Target, a thioredoxin family protein from Alphaproteobacteria: MLSACATTTAPQSHAPDAVPHAEGAIYDPSIDASAAVDAALAQAAADDKRVLLVMGANWCQDSRALASYLMEPALAAELDANFETVFVNVGLPQTGDGYNLDIAERFGVSPEGTPNVLLLNSEGELLNSQDNAVSWRNSASRTSADVLEVLQGWSAK

Starting nanobody (VHH), numbered sequentially along the chain: EVQLVESGGGVVQPGGSLRLSCAASGFIFAYDIFSWVRQAPGKGPEWVSAIIWGIGETYYADSVKGRFTISRDNSKNTLYLQMNSLRPEDTALYYCAKDRVNSYGFTPDISSQGTLVTVSS

Here is the predicted structure of the unmutated complex.
């Protein structure tokens, strides 16, 4: 369902994340995101992996749902084995208090809502598309099994 | 149901300071978004600032960045807006809101009635 972080607020078909205290923001606003992305690209080159760039916001239920799925044991194992993964906080883009939006533009993606998922090779070339990258704004309506299947398809290259 | 009651409005001179309070009653979820919104006479509402209640991450409109500070006191269920370096264009009815969120941002869902701030020499 598109009830979490979709175009309108609707009754949720499931509660994506009800954590009463942040365990630390998953999309940490204090990191130097450009530096983290550069480090991930360098590491991906060294270990022959791809970069998974997850650009989201802590206010967004879809952003939180995606991060929660990626922390499940099977997905975390897939990420550890096959990707260099970076979580980037994008702030609040609709009001001009957005952060790090230039990072998506660097790789040819114009963000539309949150989250946005960019699959990059170690040279920084976008391997998914603009349309695919921005489609992840419906992440709360996906299942962890669907997400794992996507990651496995992406890692087979 | 959350109910919101604000206070602290008044008349100040340019360059002055004012602190608004917004007492919330009812249940607050950790990822609830609370905002300050203002409406100048004859104008539409303008979003000012927001906070994610539980984690304390804050956001500001460019027009107030560096001058206004949003905060909350979890033990008192109270949202604050500290307004410094006030300008005549800050004159408006200010209200707090608990927001409805979508993938592009948020809009007020439950709002207080508002408190008038007048910045006038």
């Amino acid at each position: 369902m598109l009830s979490a972080c979709a175009t309108t607020t609707a009754p949720q078909s499931h509660a994506p994340d009800a954590v009463p205290h942040a365990e630390g923001a998953i999309y940490d606003p204090s990191i130097d995101a450009s530096a983290a992305v550069d480090a991930a690209l360098a590491q991906a080159a060294a270990d022959d992996k791809r970069v998974l760039l997850v650009m989201g916001a802590n206010w967004c239920q879809d952003s939180r749902a995606l991060a929660s799925y990626l922390m499940e044991p099977a997905l975390a194992a897939e990420l550890d084995a096959n990707f260099e993964t970076v979580f980037v906080n994008v702030g609040l883009p609709q009001t001009g208090d957005g952060y790090n939006l230039d990072i998506a533009e660097r790789f040819g993606v114009s963000p539309e809502g949150t989250p946005n998922v960019l699959l990059l090779n170690s040279e920084g070339e976008l391997l998914n598309s603009q349309d695919n990258a921005v489609s992840w704004r419906n992440s709360a309506s996906r299942t962890s099994a669907d997400v794992l299947e996507v990651l496995q398809g992406w890692s087979a290259k | 149901e959350v109910q919101l009651v604000e206070s602290g409005g008044g008349v100040v001179q340019p360059g002055g300071s004012l602190r608004l309070s917004c007492a919330a009653s009812g249940f607050i979820f950790a990822y609830d978004i609370f905002s300050w919104v203002r409406q100048a006479p004859g104008k539409g509402p303008e979003w000012v600032s927001a906070i994610i209640w539980g984690i304390g991450e804050t956001y500001y409109a460019d027009s107030v960045k560096g001058r206004f500070t949003i905060s909350r006191d979890n033990s008192k269920n109270t949202l604050y807006l500290q307004m410094n370096s006030l300008r005549p264009e800050d004159t408006a009815l200010y209200y707090c809101a608990k927001d409805r969120v979508n993938s592009y941002g948020f809009t007020p869902d439950i709002s207080s009635q508002g408190t008038l701030v007048t910045v006038s020499s």

Every structure and effect on binding described here is computed by a predictive model, not measured.

## Round 1

Q: Binder F29, in CDR1, has no stable contact with the target. What does F29->Y do?

A: It is predicted to impair binding, so the starting design remains the running best. Y29 only grazes target P16, and the contacts do not explain the loss.

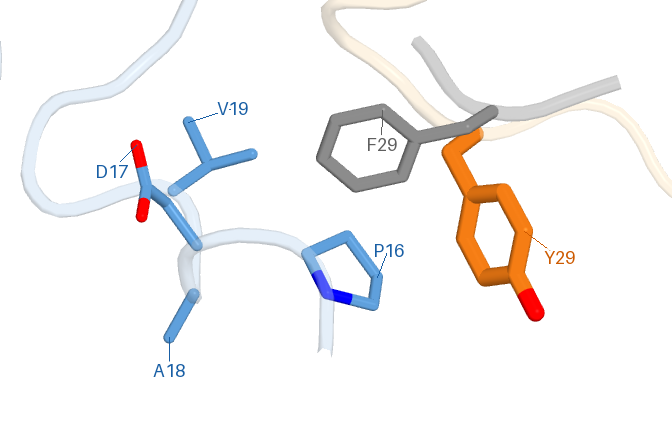
F29->Y near target P16, D17, A18 and V19, with the old side chain gray, the new one orange and target residues blue. The close-ups each come from a single predicted structure, whose polar contacts are dashed; a bond that most other predictions lack is treated as absent in the text.

## Round 2

Q: In CDR3, Y104 rests against target E112 and G113 and hydrogen-bonds to R137. How does Y104->W fare?

A: Predicted affinity decreases, and the change is dropped. The binder shifts, W104 only brushes target Q94 and E112, and binder F106 leaves target L92. The larger ring, lacking tyrosine's hydroxyl, probably cannot reproduce the old fit.

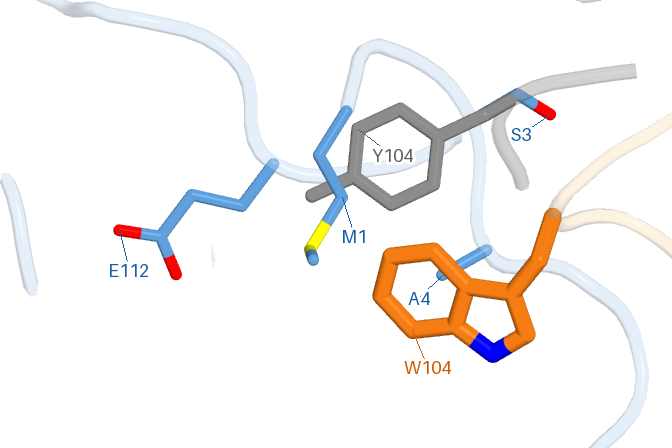
Y104->W with target M1, S3, A4 and E112, the old binder overlaid on the new pose.

## Round 3

Q: V101, also in CDR3, lies against target W59. What follows from V101->L?

A: Predicted affinity decreases sharply, so valine stays. The variant cannot be placed reliably on the target. The space beside W59 may suit a short, branched side chain and leave no room for leucine's extra reach.

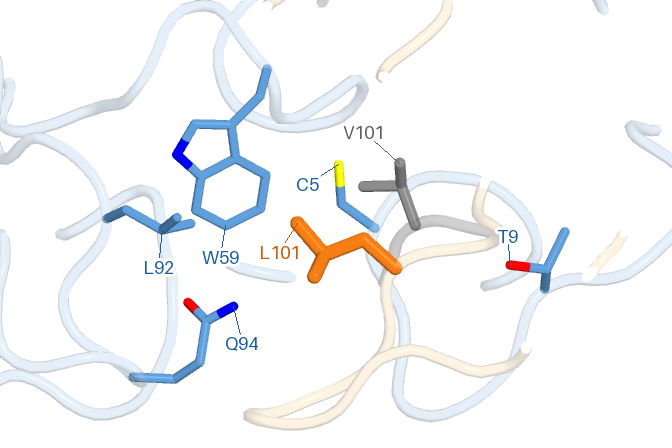
V101->L overlaid on the earlier pose, with target W59, L92 and Q94.

## Round 4

Q: I52 in CDR2 contacts target N58 and W59, while R100 in CDR3 has no lasting partner. What is the effect of I52->T/R100->K?

A: The pair is predicted to impair binding severely and is discarded. No dependable binding arrangement emerges. A smaller, polar threonine could weaken hydrophobic packing against W59, although neither change is tested alone.

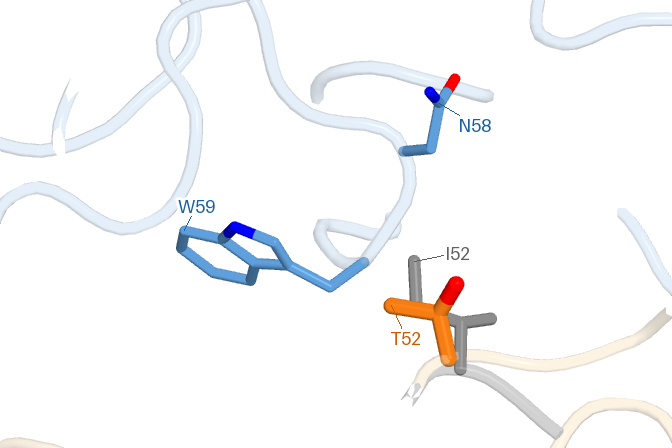
I52->T overlaid on the earlier pose, with target N58 and W59.

## Round 5

Q: I33, at the end of CDR1, touches target W59. What happens with I33->L?

A: Predicted affinity increases, making this the running best. The binder repositions, with L33 against target L92 and binder I55 reaching target A25. Moving the side chain's branch point while keeping its size and hydrophobicity probably gives a better fit to this nonpolar patch.

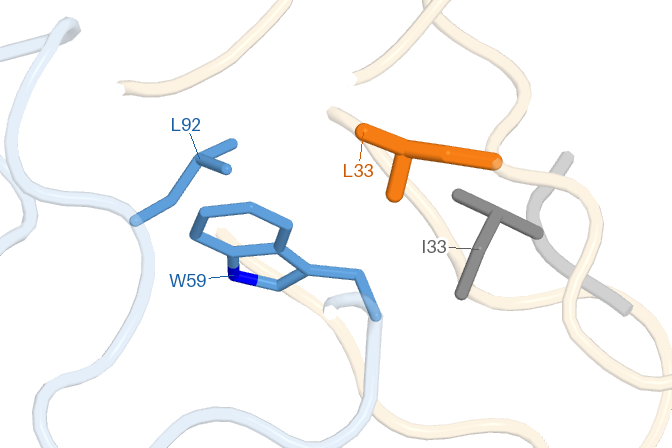
I33->L with target W59 and L92.

## Round 6

Q: Y31 in CDR1 lies against target N58 and R64, and binder Y104 contacts target G113 and hydrogen-bonds to R137. What comes of Y31->R/Y104->V?

A: There is a large decrease in predicted affinity, and both tyrosines stay. The variant's placement is uncertain. Two aromatic surfaces disappear, and R31 might be repelled by target R64, but these effects cannot be separated.

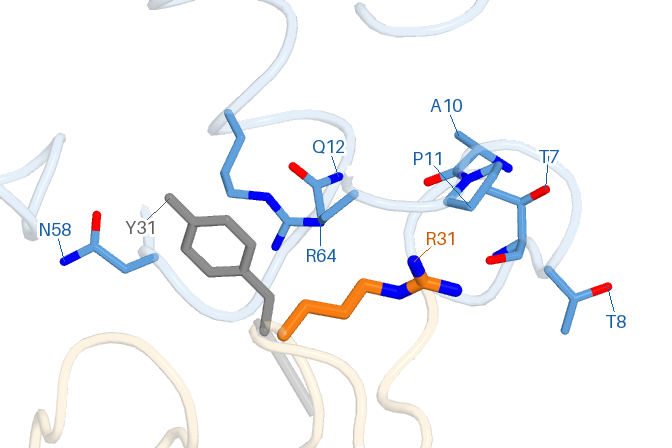
Y31->R overlaid on the earlier pose, with target residues including N58 and R64.

## Round 7

Q: Neither F29 in CDR1 nor G56 in CDR2 touches the target consistently. What does F29->S/G56->D do?

A: It is predicted to improve binding, and both changes join the running best. The binder shifts, yet neither new residue makes a stable contact. An indirect effect on loop shape is possible, but the contacts offer no explanation, and neither change can take sole credit.

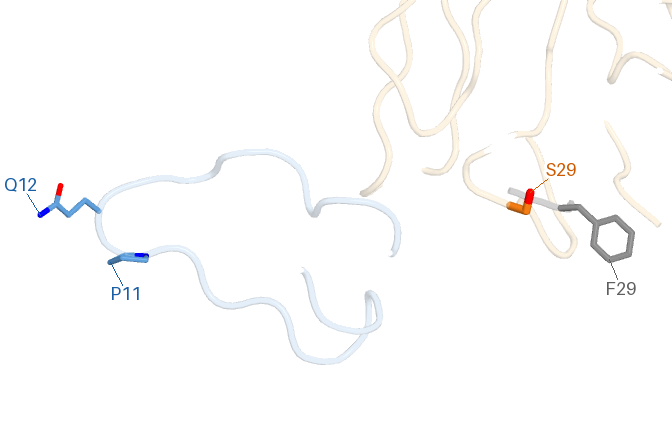
F29->S with target P11 and Q12.

## Round 8

Q: W53 in CDR2 grazes target V19. F106 in CDR3 contacts target L92, Q94 and T95, and its backbone hydrogen-bonds to Q94. How does W53->Y/F106->Y fare?

A: Predicted affinity decreases, so neither is kept. Y53 has no stable partner and Y106 retains only T95. Contacts gained by binder L33, W47 and N102 do not make up the difference. The added hydroxyl at 106 may be unwelcome near target L92, though the change at 53 could also matter.

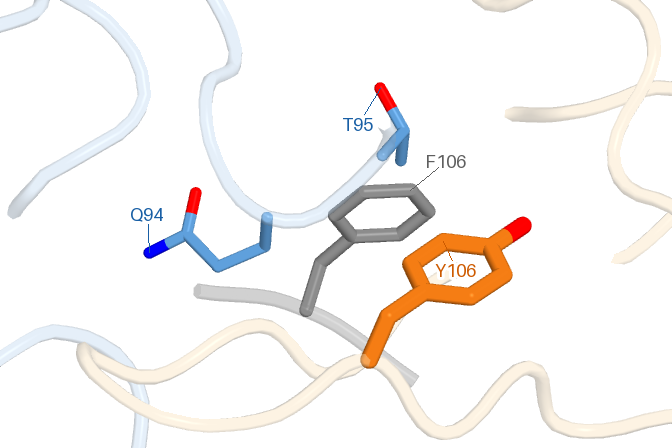
F106->Y with target Q94 and T95, the old binder overlaid on the new pose.

## Round 9

Q: A30 in CDR1 lightly touches target P20 and A22, and binder R100 still lacks a stable contact. What follows from A30->Y/R100->I?

A: Predicted affinity increases, and the pair enters the running best. Y30 lies along target E23 and G24 and hydrogen-bonds to the G24 backbone, while I100 has no lasting partner. As the binder shifts, its Y31, L33 and W47 pick up target I26, L92 and D97, respectively. Binder Y104 loses its hydrogen bond to target R137, and binder F106 its packing against target L92 and Q94. The broader CDR1 contact may help, but so might an indirect effect of I100.

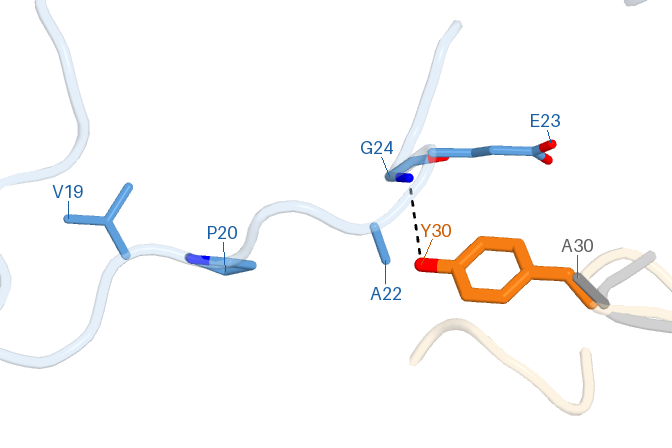
A30->Y with target P20, A22, E23 and G24.

## Round 10

Q: The backbone of N102 in CDR3 hydrogen-bonds to target Q94. What is the effect of N102->T?

A: It is predicted to impair binding greatly and is dropped. In a shifted pose, T102 merely brushes target S3 and A4. Binder Y31 loses target I26 and N58, and target L92 trades binder L33 for F106. Threonine branches close to the backbone, so it may disfavor the loop shape that asparagine allows.

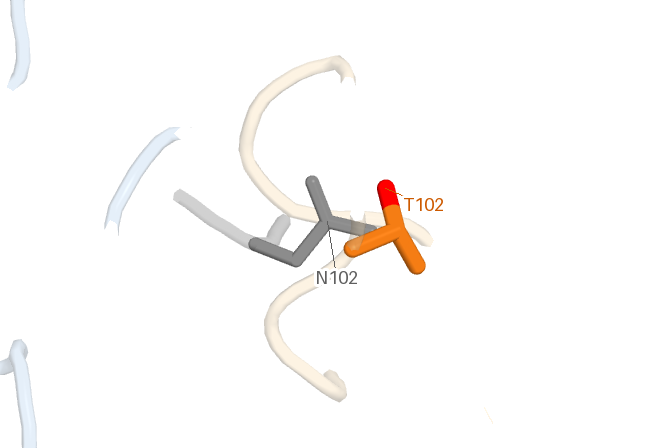
N102->T, the old binder overlaid on the new pose, with no target residue near enough to draw.

## Round 11

Q: S103 in CDR3 contacts target D62 and R137 and hydrogen-bonds to D62 and the T114 backbone. Its own backbone bonds to target Q94 and T114. What happens with S103->T?

A: Predicted affinity decreases, and serine stays. The binder moves, leaving T103 against target A4 without those hydrogen bonds. Threonine keeps the hydroxyl, but its extra methyl group probably crowds a tight polar site.

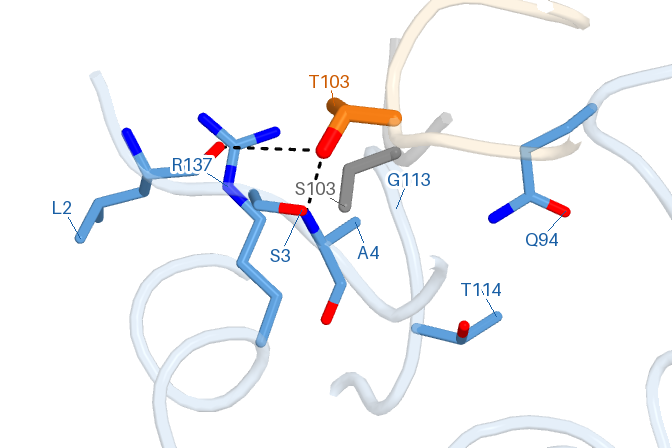
S103->T with target A4, Q94, T114 and R137.

## Round 12

Q: Binder L33 touches target W59 and L92, and binder I52 touches target N58 and W59. What comes of L33->W/I52->A?

A: Predicted affinity decreases steeply, and the running best stands. No reliable complex is modelled. Added bulk at one position probably cannot replace packing removed at the other, though either change alone might be responsible.

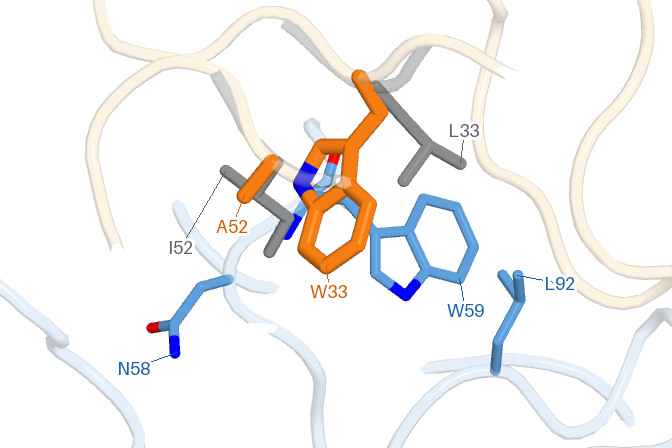
L33->W/I52->A overlaid on the earlier pose, with target N58, W59 and L92.

## Round 13

Q: A50, at the edge of CDR2, just reaches target L92, while binder I52 contacts target N58 and W59. How does A50->E/I52->V fare?

A: The pair is predicted to impair binding strongly and is not kept. E50 lies against L92, V52 retains only W59, and binder Y30 and Y31 lose contacts around target G24 and I26. Placing a charge against leucine is probably costly, and the shorter valine may add to the loss.

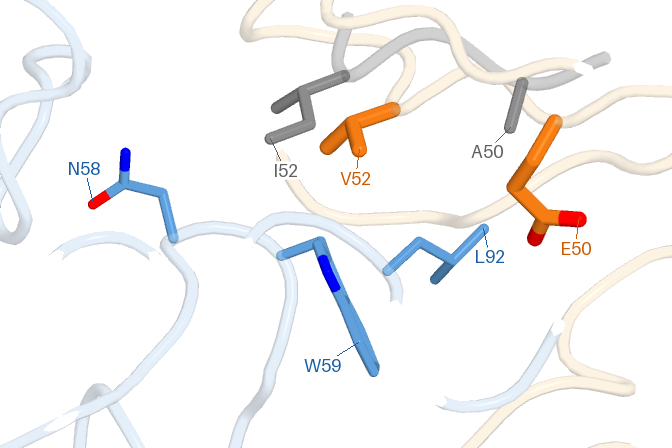
A50->E/I52->V with target N58, W59 and L92.

## Round 14

Q: Binder Y31 contacts target I26, N58 and R64 and hydrogen-bonds to the G24 backbone. E57 in CDR2 touches target P29 and hydrogen-bonds to N58 and N89. What does Y31->D/E57->L do?

A: It brings a large decrease in predicted affinity and is discarded. The binder has no trustworthy placement. Aspartate lacks tyrosine's broad ring, and leucine's side chain cannot hydrogen-bond to the two asparagines, so either or both could account for the result.

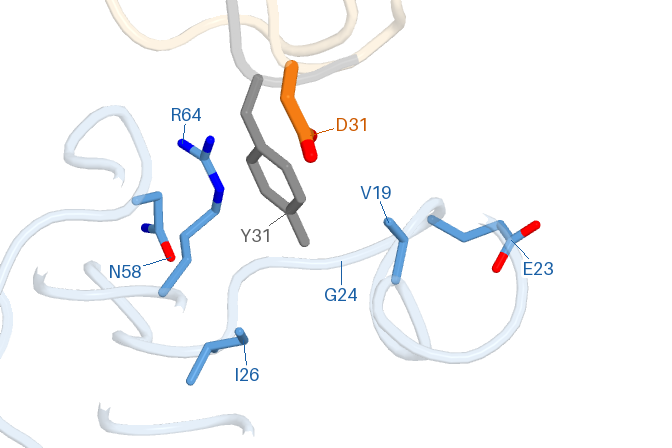
Y31->D with target G24, I26, N58 and R64.

## Round 15

Q: Binder Y30 lies along target E23 and G24, with a hydrogen bond to the G24 backbone. What follows from Y30->R?

A: Predicted affinity is about unchanged, and the running best keeps tyrosine. R30 only skims G24, while binder Y31 gains packing there and may compensate. Y30's particular contacts seem dispensable, which cautions against crediting them with the gain in round 9.

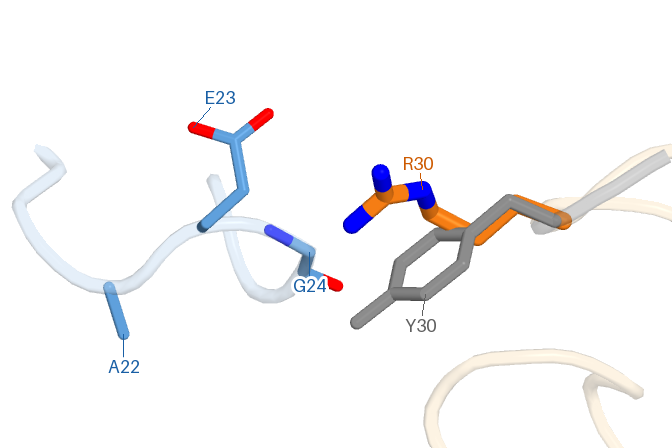
Y30->R with target A22, E23 and G24.

## Round 16

Q: Binder L33 contacts target W59 and L92. Binder S103 touches target R137 and hydrogen-bonds with D62, Q94 and T114. What is the effect of L33->Y/S103->Y?

A: Together they are predicted to impair binding severely, and both are dropped. The binder shifts, Y33 keeps only W59, and Y103 rests on target S3, E112, G113 and R137 without serine's hydrogen bonds. Binder Y31, W47 and N102 also lose contacts. Crowding at 103 would agree with round 11, though bulk at 33 may contribute.

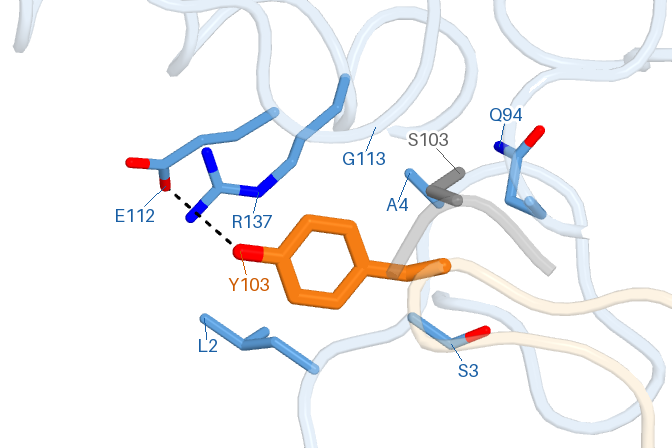
S103->Y with target S3, E112, G113 and R137.

## Round 17

Q: In CDR3, Y104 rests against target R137 and G105 grazes target Q94. What happens with Y104->F/G105->S?

A: Predicted affinity decreases, leaving the running best in place. F104 contacts target E112, and S105 still only grazes Q94. In the shifted pose, binder I100 gains target W59, but binder Y59 loses target W59 and D97, and binder Y60 loses its backbone bond to D97. The binder's own D62 also approaches target D97, a like charge. Losing either tyrosine's hydroxyl or glycine's flexibility may cause this rearrangement.

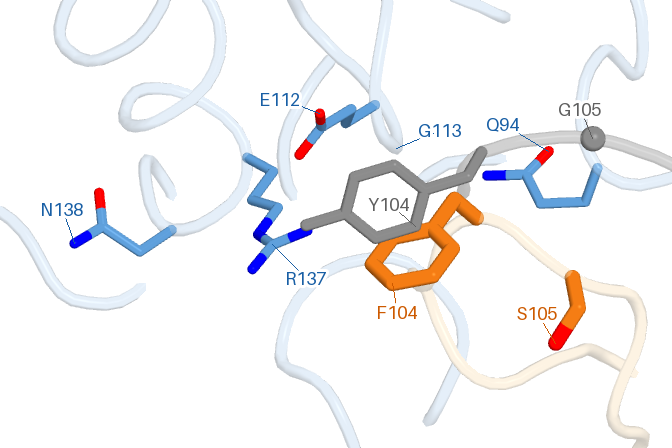
Y104->F/G105->S with target Q94, E112, G113, R137 and N138.

## What this target wants from a binder

The best design overall comes from round 9: EVQLVESGGGVVQPGGSLRLSCAASGFISYYDLFSWVRQAPGKGPEWVSAIIWGIDETYYADSVKGRFTISRDNSKNTLYLQMNSLRPEDTALYYCAKDIVNSYGFTPDISSQGTLVTVSS

It carries F29->S/A30->Y/I33->L/G56->D/R100->I. Its predicted affinity is far higher than that of the starting design, and its interface is modelled with confidence.

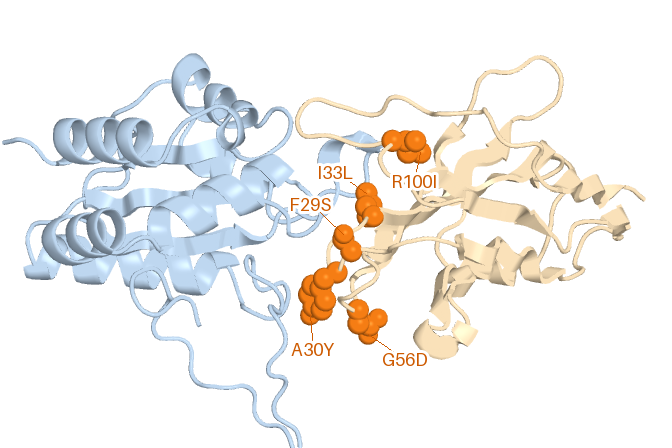
The whole final complex, with the target pale blue, the binder pale orange and side chains that differ from the start as orange spheres.

The predictions favor closely fitted aliphatic side chains around target W59 and L92: leucine at binder position 33, valine at 101 and probably isoleucine at 52, which is only ever changed alongside another residue. Binder W47 and Y59 add aromatic packing to the same patch.

Around this core, the predictions favor keeping the polar contacts. A small serine at 103 bonds to target D62, Q94 and T114, and asparagine at 102 seems to support the loop's shape. Binder E57 bonds to target N58 and N89. Target D97 meets the backbone of binder Y60 and forms a salt bridge with binder K65, though neither position is varied. Tyrosine appears preferred at 31, against target I26, N58 and R64, and at 104, beside target R137. Position 30 accepts tyrosine or arginine about equally.

The predictions disfavor extra bulk at 101, 103 and 104, and threonine at 102. Paired changes also suggest avoiding large rings at 33, charge at 31 or 50, smaller residues at 52 and a nonpolar residue at 57.